A proline in one of the target's strands is the landmark of this site, and several binder side chains gather around its ring. The target is a DUF4871 domain-containing protein from unclassified Bacillaceae, possibly just one domain of it, and the binder is a nanobody.

Target sequence: MNIKWTSISLLFILAVSLLYGCSGEESWKPSETFTHDHLTLYGVEGTFGMVKVNGEADEPAFPVGQGRQYDLFFLGDSKEFGGATYTMMATHQGTEEAVQLYEGEIANNRSGAKLFLDEAGLWKISVTVDERPFASFIVEVDEK

Starting nanobody: EVQLVESGGGLVQAGGSLRLSCVASGIYTYLPFAAWYRQPPGNERDWVATIIGGITFYADSVKGRFTVSRDNAKNTLYLQMNSLEPEDTATYYCWDPDDRIWGQGTLVTVSS

Numbering runs sequentially along each chain, without an antibody scheme. All structures and outcomes here are model predictions, plausible but not verified by experiment.

That proline is target P133, and at the start the binder's F33, A35, T50, W95 and P97 all rest against it. To one side, binder W47 and F57 meet target E131. Elsewhere, binder Y30 reaches target E96, and binder D98 forms a salt bridge with target K124. Each step is compared with the reference, meaning the best design so far, which is initially the starting nanobody.

## Step 1: positions 30, 33, 53 and 58

The replacements are Y to K at position 30, F to L at 33, G to A at 53 and Y to F at 58. The variant underperforms badly in silico. In the reference, Y30 hydrogen-bonds to the backbone of target E96, and F33 covers target S126, T128, P133 and S136, while the other two positions are marginal. The model cannot place the variant reliably, so there are no new contacts to read and no single replacement to blame.

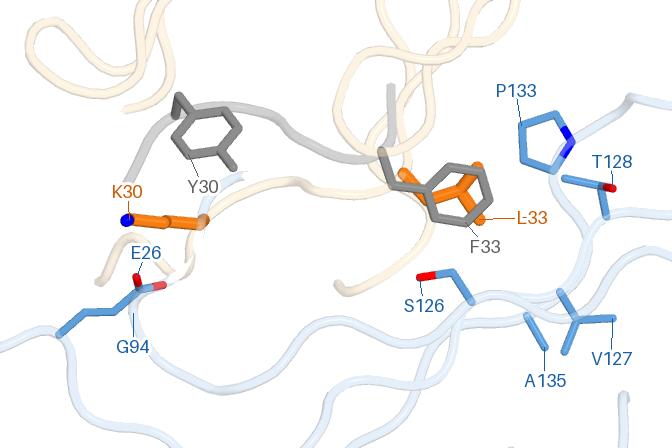
F to L at 33 and Y to K at 30 near target E26, S126, T128 and P133, with old side chains gray, new ones orange and target residues blue. Throughout, dashed lines are the polar contacts of just the one model drawn; the description keeps to bonds found in a majority of the models.

## Step 2: positions 28, 33, 35 and 50

Next come Y to W at position 28, F to Y at 33, A to E at 35 and T to D at 50. The set is predicted to be very damaging, and no dependable binding arrangement emerges. Binder F33, A35 and T50 all border target P133. Putting two carboxylates beside that nonpolar ring, with acidic target E131 nearby, is plausibly costly, although neither is tested alone.

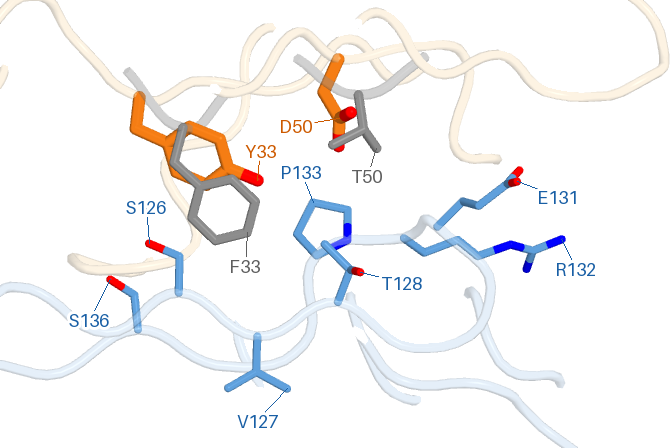
F to Y at 33 and T to D at 50, laid onto the earlier pose beside target S126, E131 and P133.

## Step 3: positions 50 and 55

With T to S at position 50 and I to V at 55, the nanobody is predicted to bind far more weakly. T50 hydrogen-bonds to the backbone of target E131 while leaning on P133, whereas I55 only grazes target M89. Serine keeps the hydroxyl but lacks the methyl that may seat it against the proline. That makes position 50 the likelier cause, but both residues change and the variant's placement is uncertain.

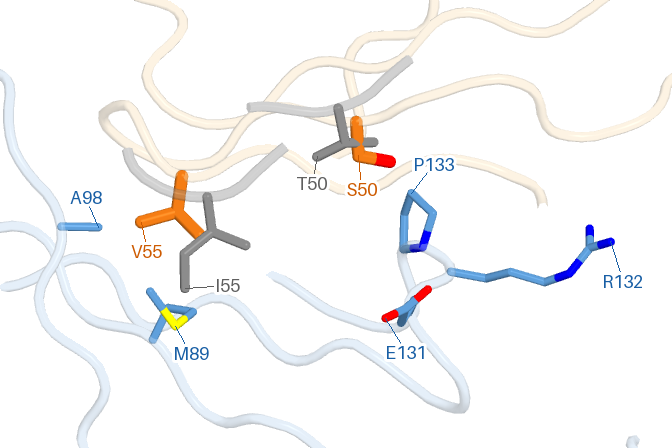
T to S at 50 and I to V at 55, with target M89, E131 and P133.

## Step 4: position 57

Replacing F with W at position 57 makes the modelled interaction stronger. Both rings lie against target E131, and the binder's pose shifts. The larger indole may cover more of the glutamate's aliphatic stem, though the unchanged partner does little to explain the gain. W57 joins the reference.

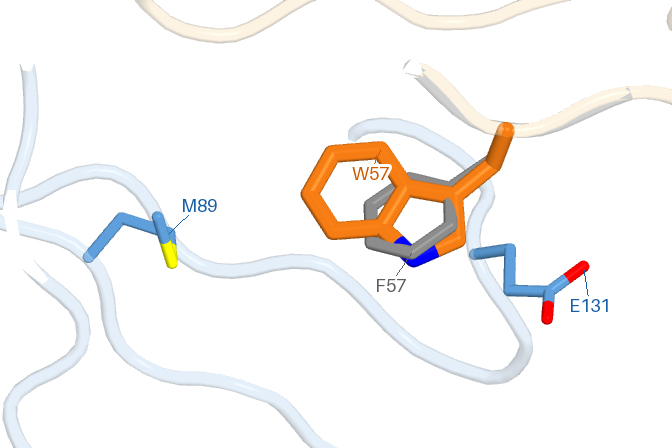
F to W at 57 beside target M89 and E131, with the old binder laid onto the new pose.

## Step 5: position 97

P to L at position 97 is predicted to be highly damaging. Binder P97 touches target P133, and leucine extends that contact to F134 and A135. Meanwhile, binder Y30 stops resting against target E96. The extra bulk may tilt the nanobody, so that broader local contact comes at a price elsewhere. The reference keeps P97.

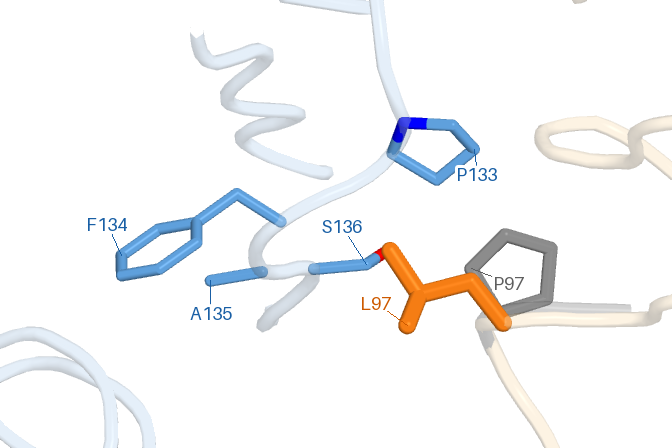
P to L at 97 along target P133, F134, A135 and S136.

## Step 6: positions 28 and 54

Y to G at position 28, together with G to N at 54, outperforms the reference in silico. Y28 lies against target E26, while its glycine successor only brushes target G24. Position 54 skims target E97 before and after. These contacts do not explain the improvement, and neither replacement can claim it alone. Both are carried forward.

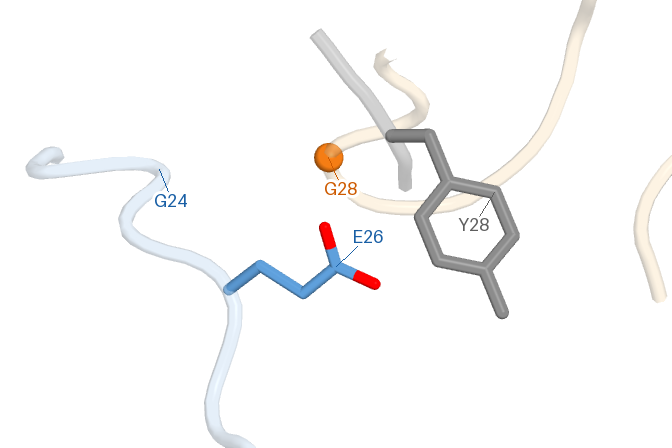
Y to G at 28 near target G24 and E26.

## Step 7: position 99

After D to H at position 99, the nanobody is predicted to bind more tightly. The aspartate has no lasting target contact, but histidine hydrogen-bonds to target E26. Exchanging a negative charge for a hydrogen-bond donor makes sense here, since target E25 and E26 make this loop acidic. H99 enters the reference.

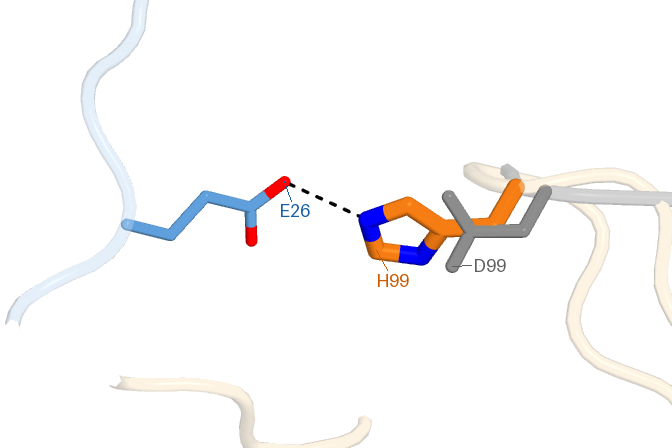
D to H at 99 with target E26.

## Step 8: positions 33 and 53

This step pairs F to Y at position 33 with G to T at 53, and the modelled interaction gets weaker. Y33 gains a hydrogen bond to the backbone of target V127 but gives up T128. T53 settles against target E96, E97 and A98, bonding to the A98 backbone.

The losses lie elsewhere: binder Y30 and N72 lose their hydrogen bonds to the target T95 backbone and E96, respectively, and binder I52 leaves target S126. The new bonds apparently do not repay that disruption.

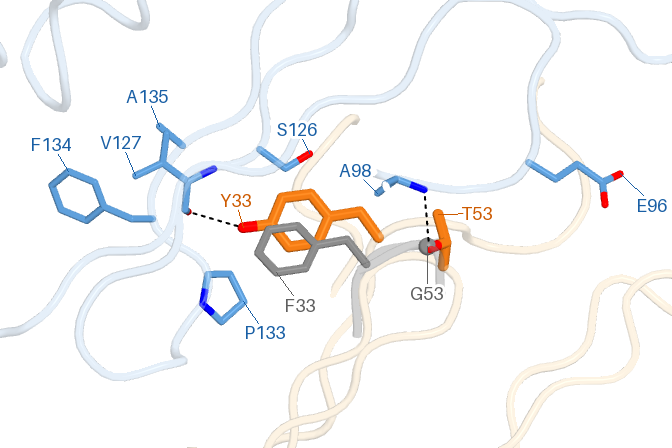
F to Y at 33 and G to T at 53, with target E96, A98, V127 and P133.

## Step 9: position 33

On its own, F to Y at position 33 underperforms in silico. The added hydroxyl bonds to the backbones of target V127 and F134, but the ring again loses T128, and binder Y30 again loses its bond to target T95. So tyrosine is enough to cause a setback without T53. Fitting its hydroxyl between the strands probably displaces useful packing, and F33 stays.

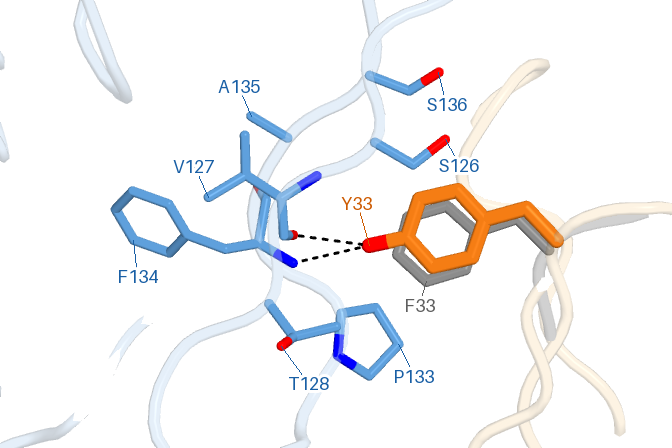
F to Y at 33 among target S126, V127, T128, P133 and F134.

## Step 10: positions 28, 33, 52 and 97

Here the replacements are G to L at position 28, F to L at 33, I to L at 52 and P to D at 97. The combination is predicted to be advantageous. L33 keeps target S126, T128 and P133 but releases S136. D97 stays against P133 and hydrogen-bonds to both the backbone and side chain of target S136, while binder D98 loses its own bond to that serine. L52 keeps target M89 and trades S126 for T128, and L28 remains peripheral.

Binder Y30, P32 and W57 also gain contact with target T91, K124 and T87, respectively, although Y30 loses its T95 bond. The smaller residue at 33 may leave room for D97, but credit belongs to the group. All four are carried forward, which also shows that L33, present in step 1, can work in the right company.

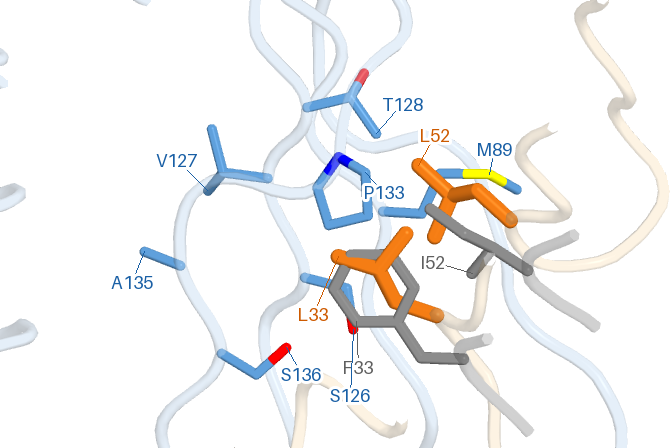
F to L at 33 and I to L at 52, facing target M89, S126, T128 and P133.

## Step 11: positions 52 and 58

L to N at position 52 and Y to E at 58 make the modelled interaction much weaker. N52 still touches target M89 and T128 and adds a hydrogen bond to S126, while E58 loses the tyrosine's faint contact with target E131. An amide may be a poor partner for methionine, and the new acid may be repelled by E131. This pair cannot separate those explanations.

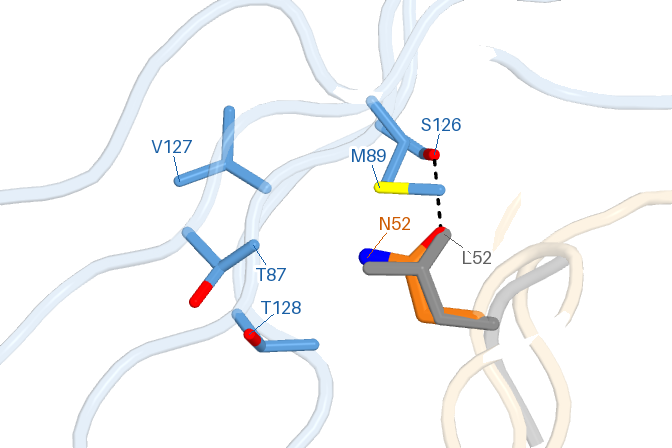
L to N at 52 with target M89, S126 and T128.

## Step 12: positions 50, 57, 58 and 97

A variant with T to A at position 50, W to Y at 57, Y to F at 58 and D to Y at 97 is predicted to bind much more weakly. The model finds no convincing way to seat it. Alanine cannot supply the threonine hydroxyl facing target E131, and bulky tyrosine replaces the aspartate that holds target S136. Either could matter, as could the smaller ring at 57.

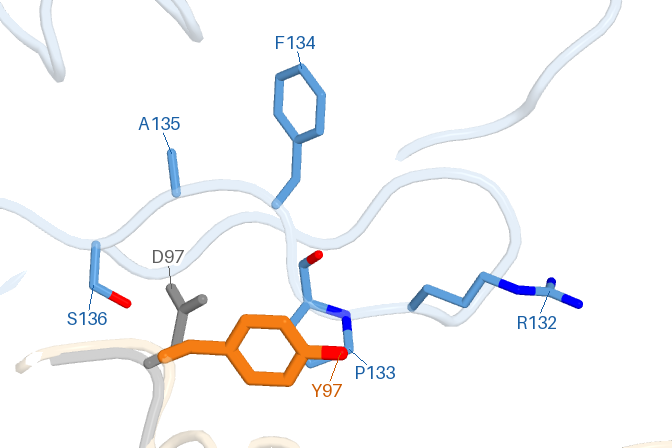
D to Y at 97, laid onto the earlier pose along target R132 to S136.

## Step 13: positions 28, 57, 97 and 99

Combining L to G at position 28, W to Y at 57, D to L at 97 and H to Y at 99 underperforms by a wide margin in silico. Neither G28 nor Y99 holds target E26. Y57 hydrogen-bonds to target T87 but loses T128, as does binder L33. L97 spreads over target P133, F134 and A135 without the aspartate's bonds to S136, and binder D98 reclaims that serine. This echoes step 5, although several losses overlap here.

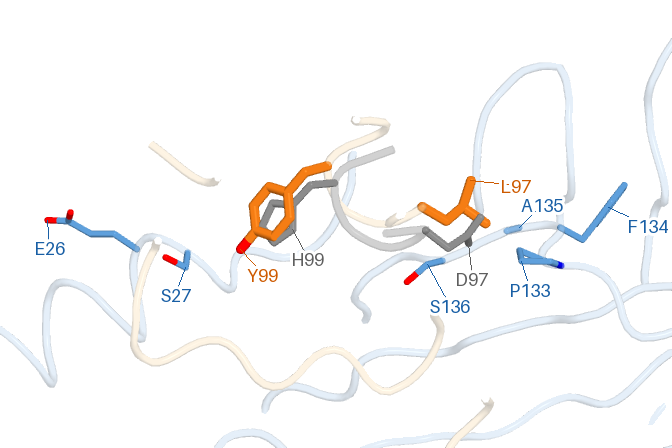
D to L at 97 and H to Y at 99, with target E26 and P133 to S136.

## Step 14: position 97

D to F at position 97, alone, is predicted to be severely damaging. The ring stretches from target P133 to S136 but cannot hydrogen-bond. Binder L33 loses target T128, and binder W95 loses P133. Although binder D98 regains S136 and Y30 picks up target E97, these apparently fall short. As with leucine, a large hydrophobe here seems to pry other residues off the target.

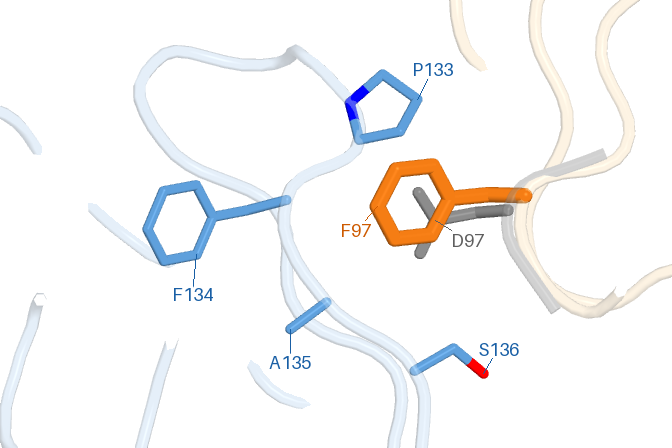
D to F at 97 against target P133, F134, A135 and S136.

## Step 15: position 57

With W to R at position 57, the modelled interaction weakens. Arginine makes a salt bridge with target E131 but abandons T87 and T128, which the tryptophan also covers. A probably exposed charge pair seems to be worth less than a broad ring across this surface. W57 remains in the reference.

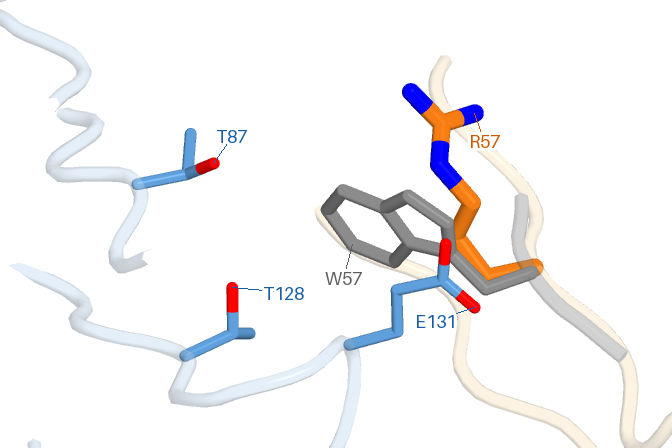
W to R at 57 with target T87, T128 and E131.

## Step 16: positions 30, 33, 57 and 97

The replacements Y to N at position 30, L to Y at 33, W to Y at 57 and D to L at 97 are together predicted to be very damaging. They alter the residues holding target T91, E96, T128 and S136, and the resulting complex is too uncertain to interpret. Y33 and L97 have each fared poorly alone in earlier references, which fits, but this step says little about N30 or Y57.

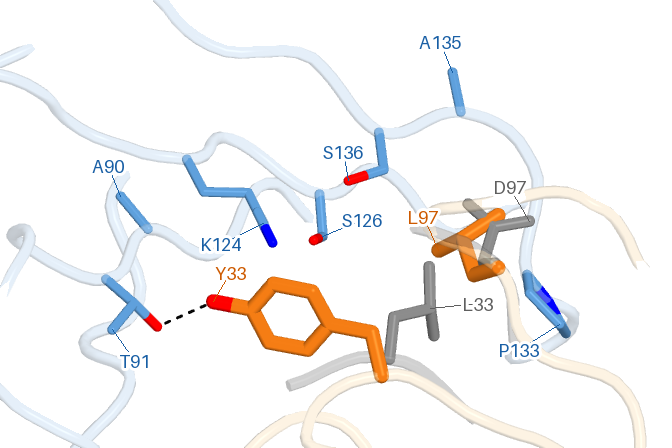
L to Y at 33 and D to L at 97 near target K124, S126, P133 and S136.

## Step 17: position 50

T to R at position 50 leaves a nanobody predicted to bind far more weakly, with no trustworthy placement on the target. Arginine might seem a natural partner for target E131, but T50 bonds to that residue's backbone while tucked against P133. A long, charged side chain probably cannot fit there. Together with the variants carrying D, S and A, this suggests a need for threonine's particular shape and chemistry, though only arginine is isolated.

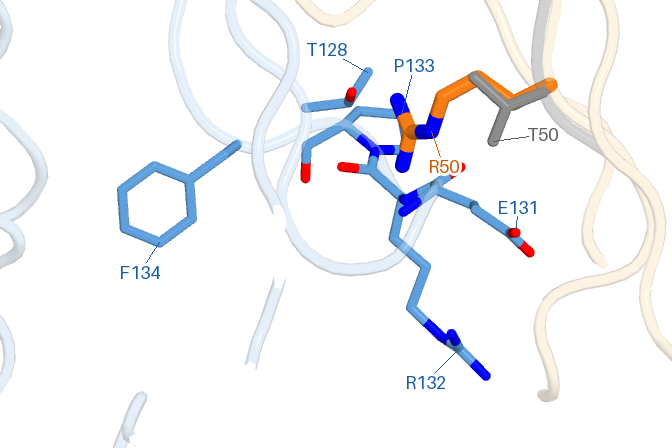
T to R at 50, laid onto the earlier pose beside target E131, R132 and P133.

## The resulting design

The best design overall comes from step 10. It differs from the start by L28, L33, L52, N54, W57, D97 and H99, and it is predicted to bind much more tightly, with a confidently modelled interface.

Final nanobody: EVQLVESGGGLVQAGGSLRLSCVASGILTYLPLAAWYRQPPGNERDWVATILGNITWYADSVKGRFTVSRDNAKNTLYLQMNSLEPEDTATYYCWDDDHRIWGQGTLVTVSS

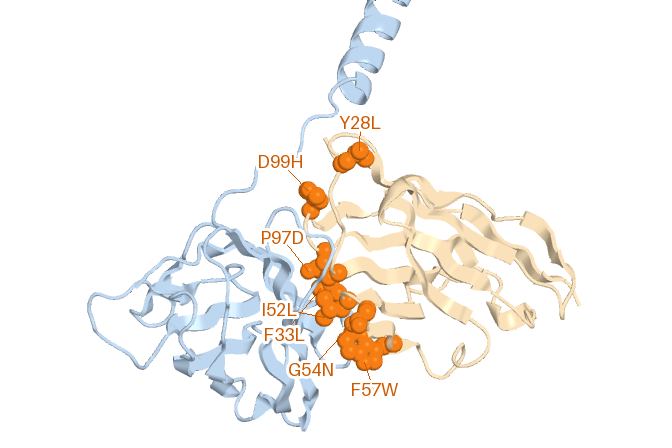
The final complex, with the target pale blue, the binder pale orange and the side chains that differ from the start as orange spheres.

The predictions favor a snug, mostly nonpolar surround for target P133, built from binder L33, A35, T50 and W95, with the T50 hydroxyl reaching the target E131 backbone. Next to it, they favor hydrophobic L52 against target M89 and T128, and a broad tryptophan at 57 across target T87, T128 and E131. Binder W47 against target E131 and R132, and Y30 against T91 and E96, persist from the start, though neither is tested alone.

The favored polar contacts are specific: a small acceptor such as aspartate at 97 for target S136, the retained D98 for target K124, and a donor such as histidine at 99 for target E26. The predictions argue against bulky hydrophobes at 97, tyrosine at 33, arginine at 57 and, more tentatively beyond arginine, any replacement of T50. On this target, a new hydrogen bond or salt bridge is not expected to help if it costs the packing around T128 and P133.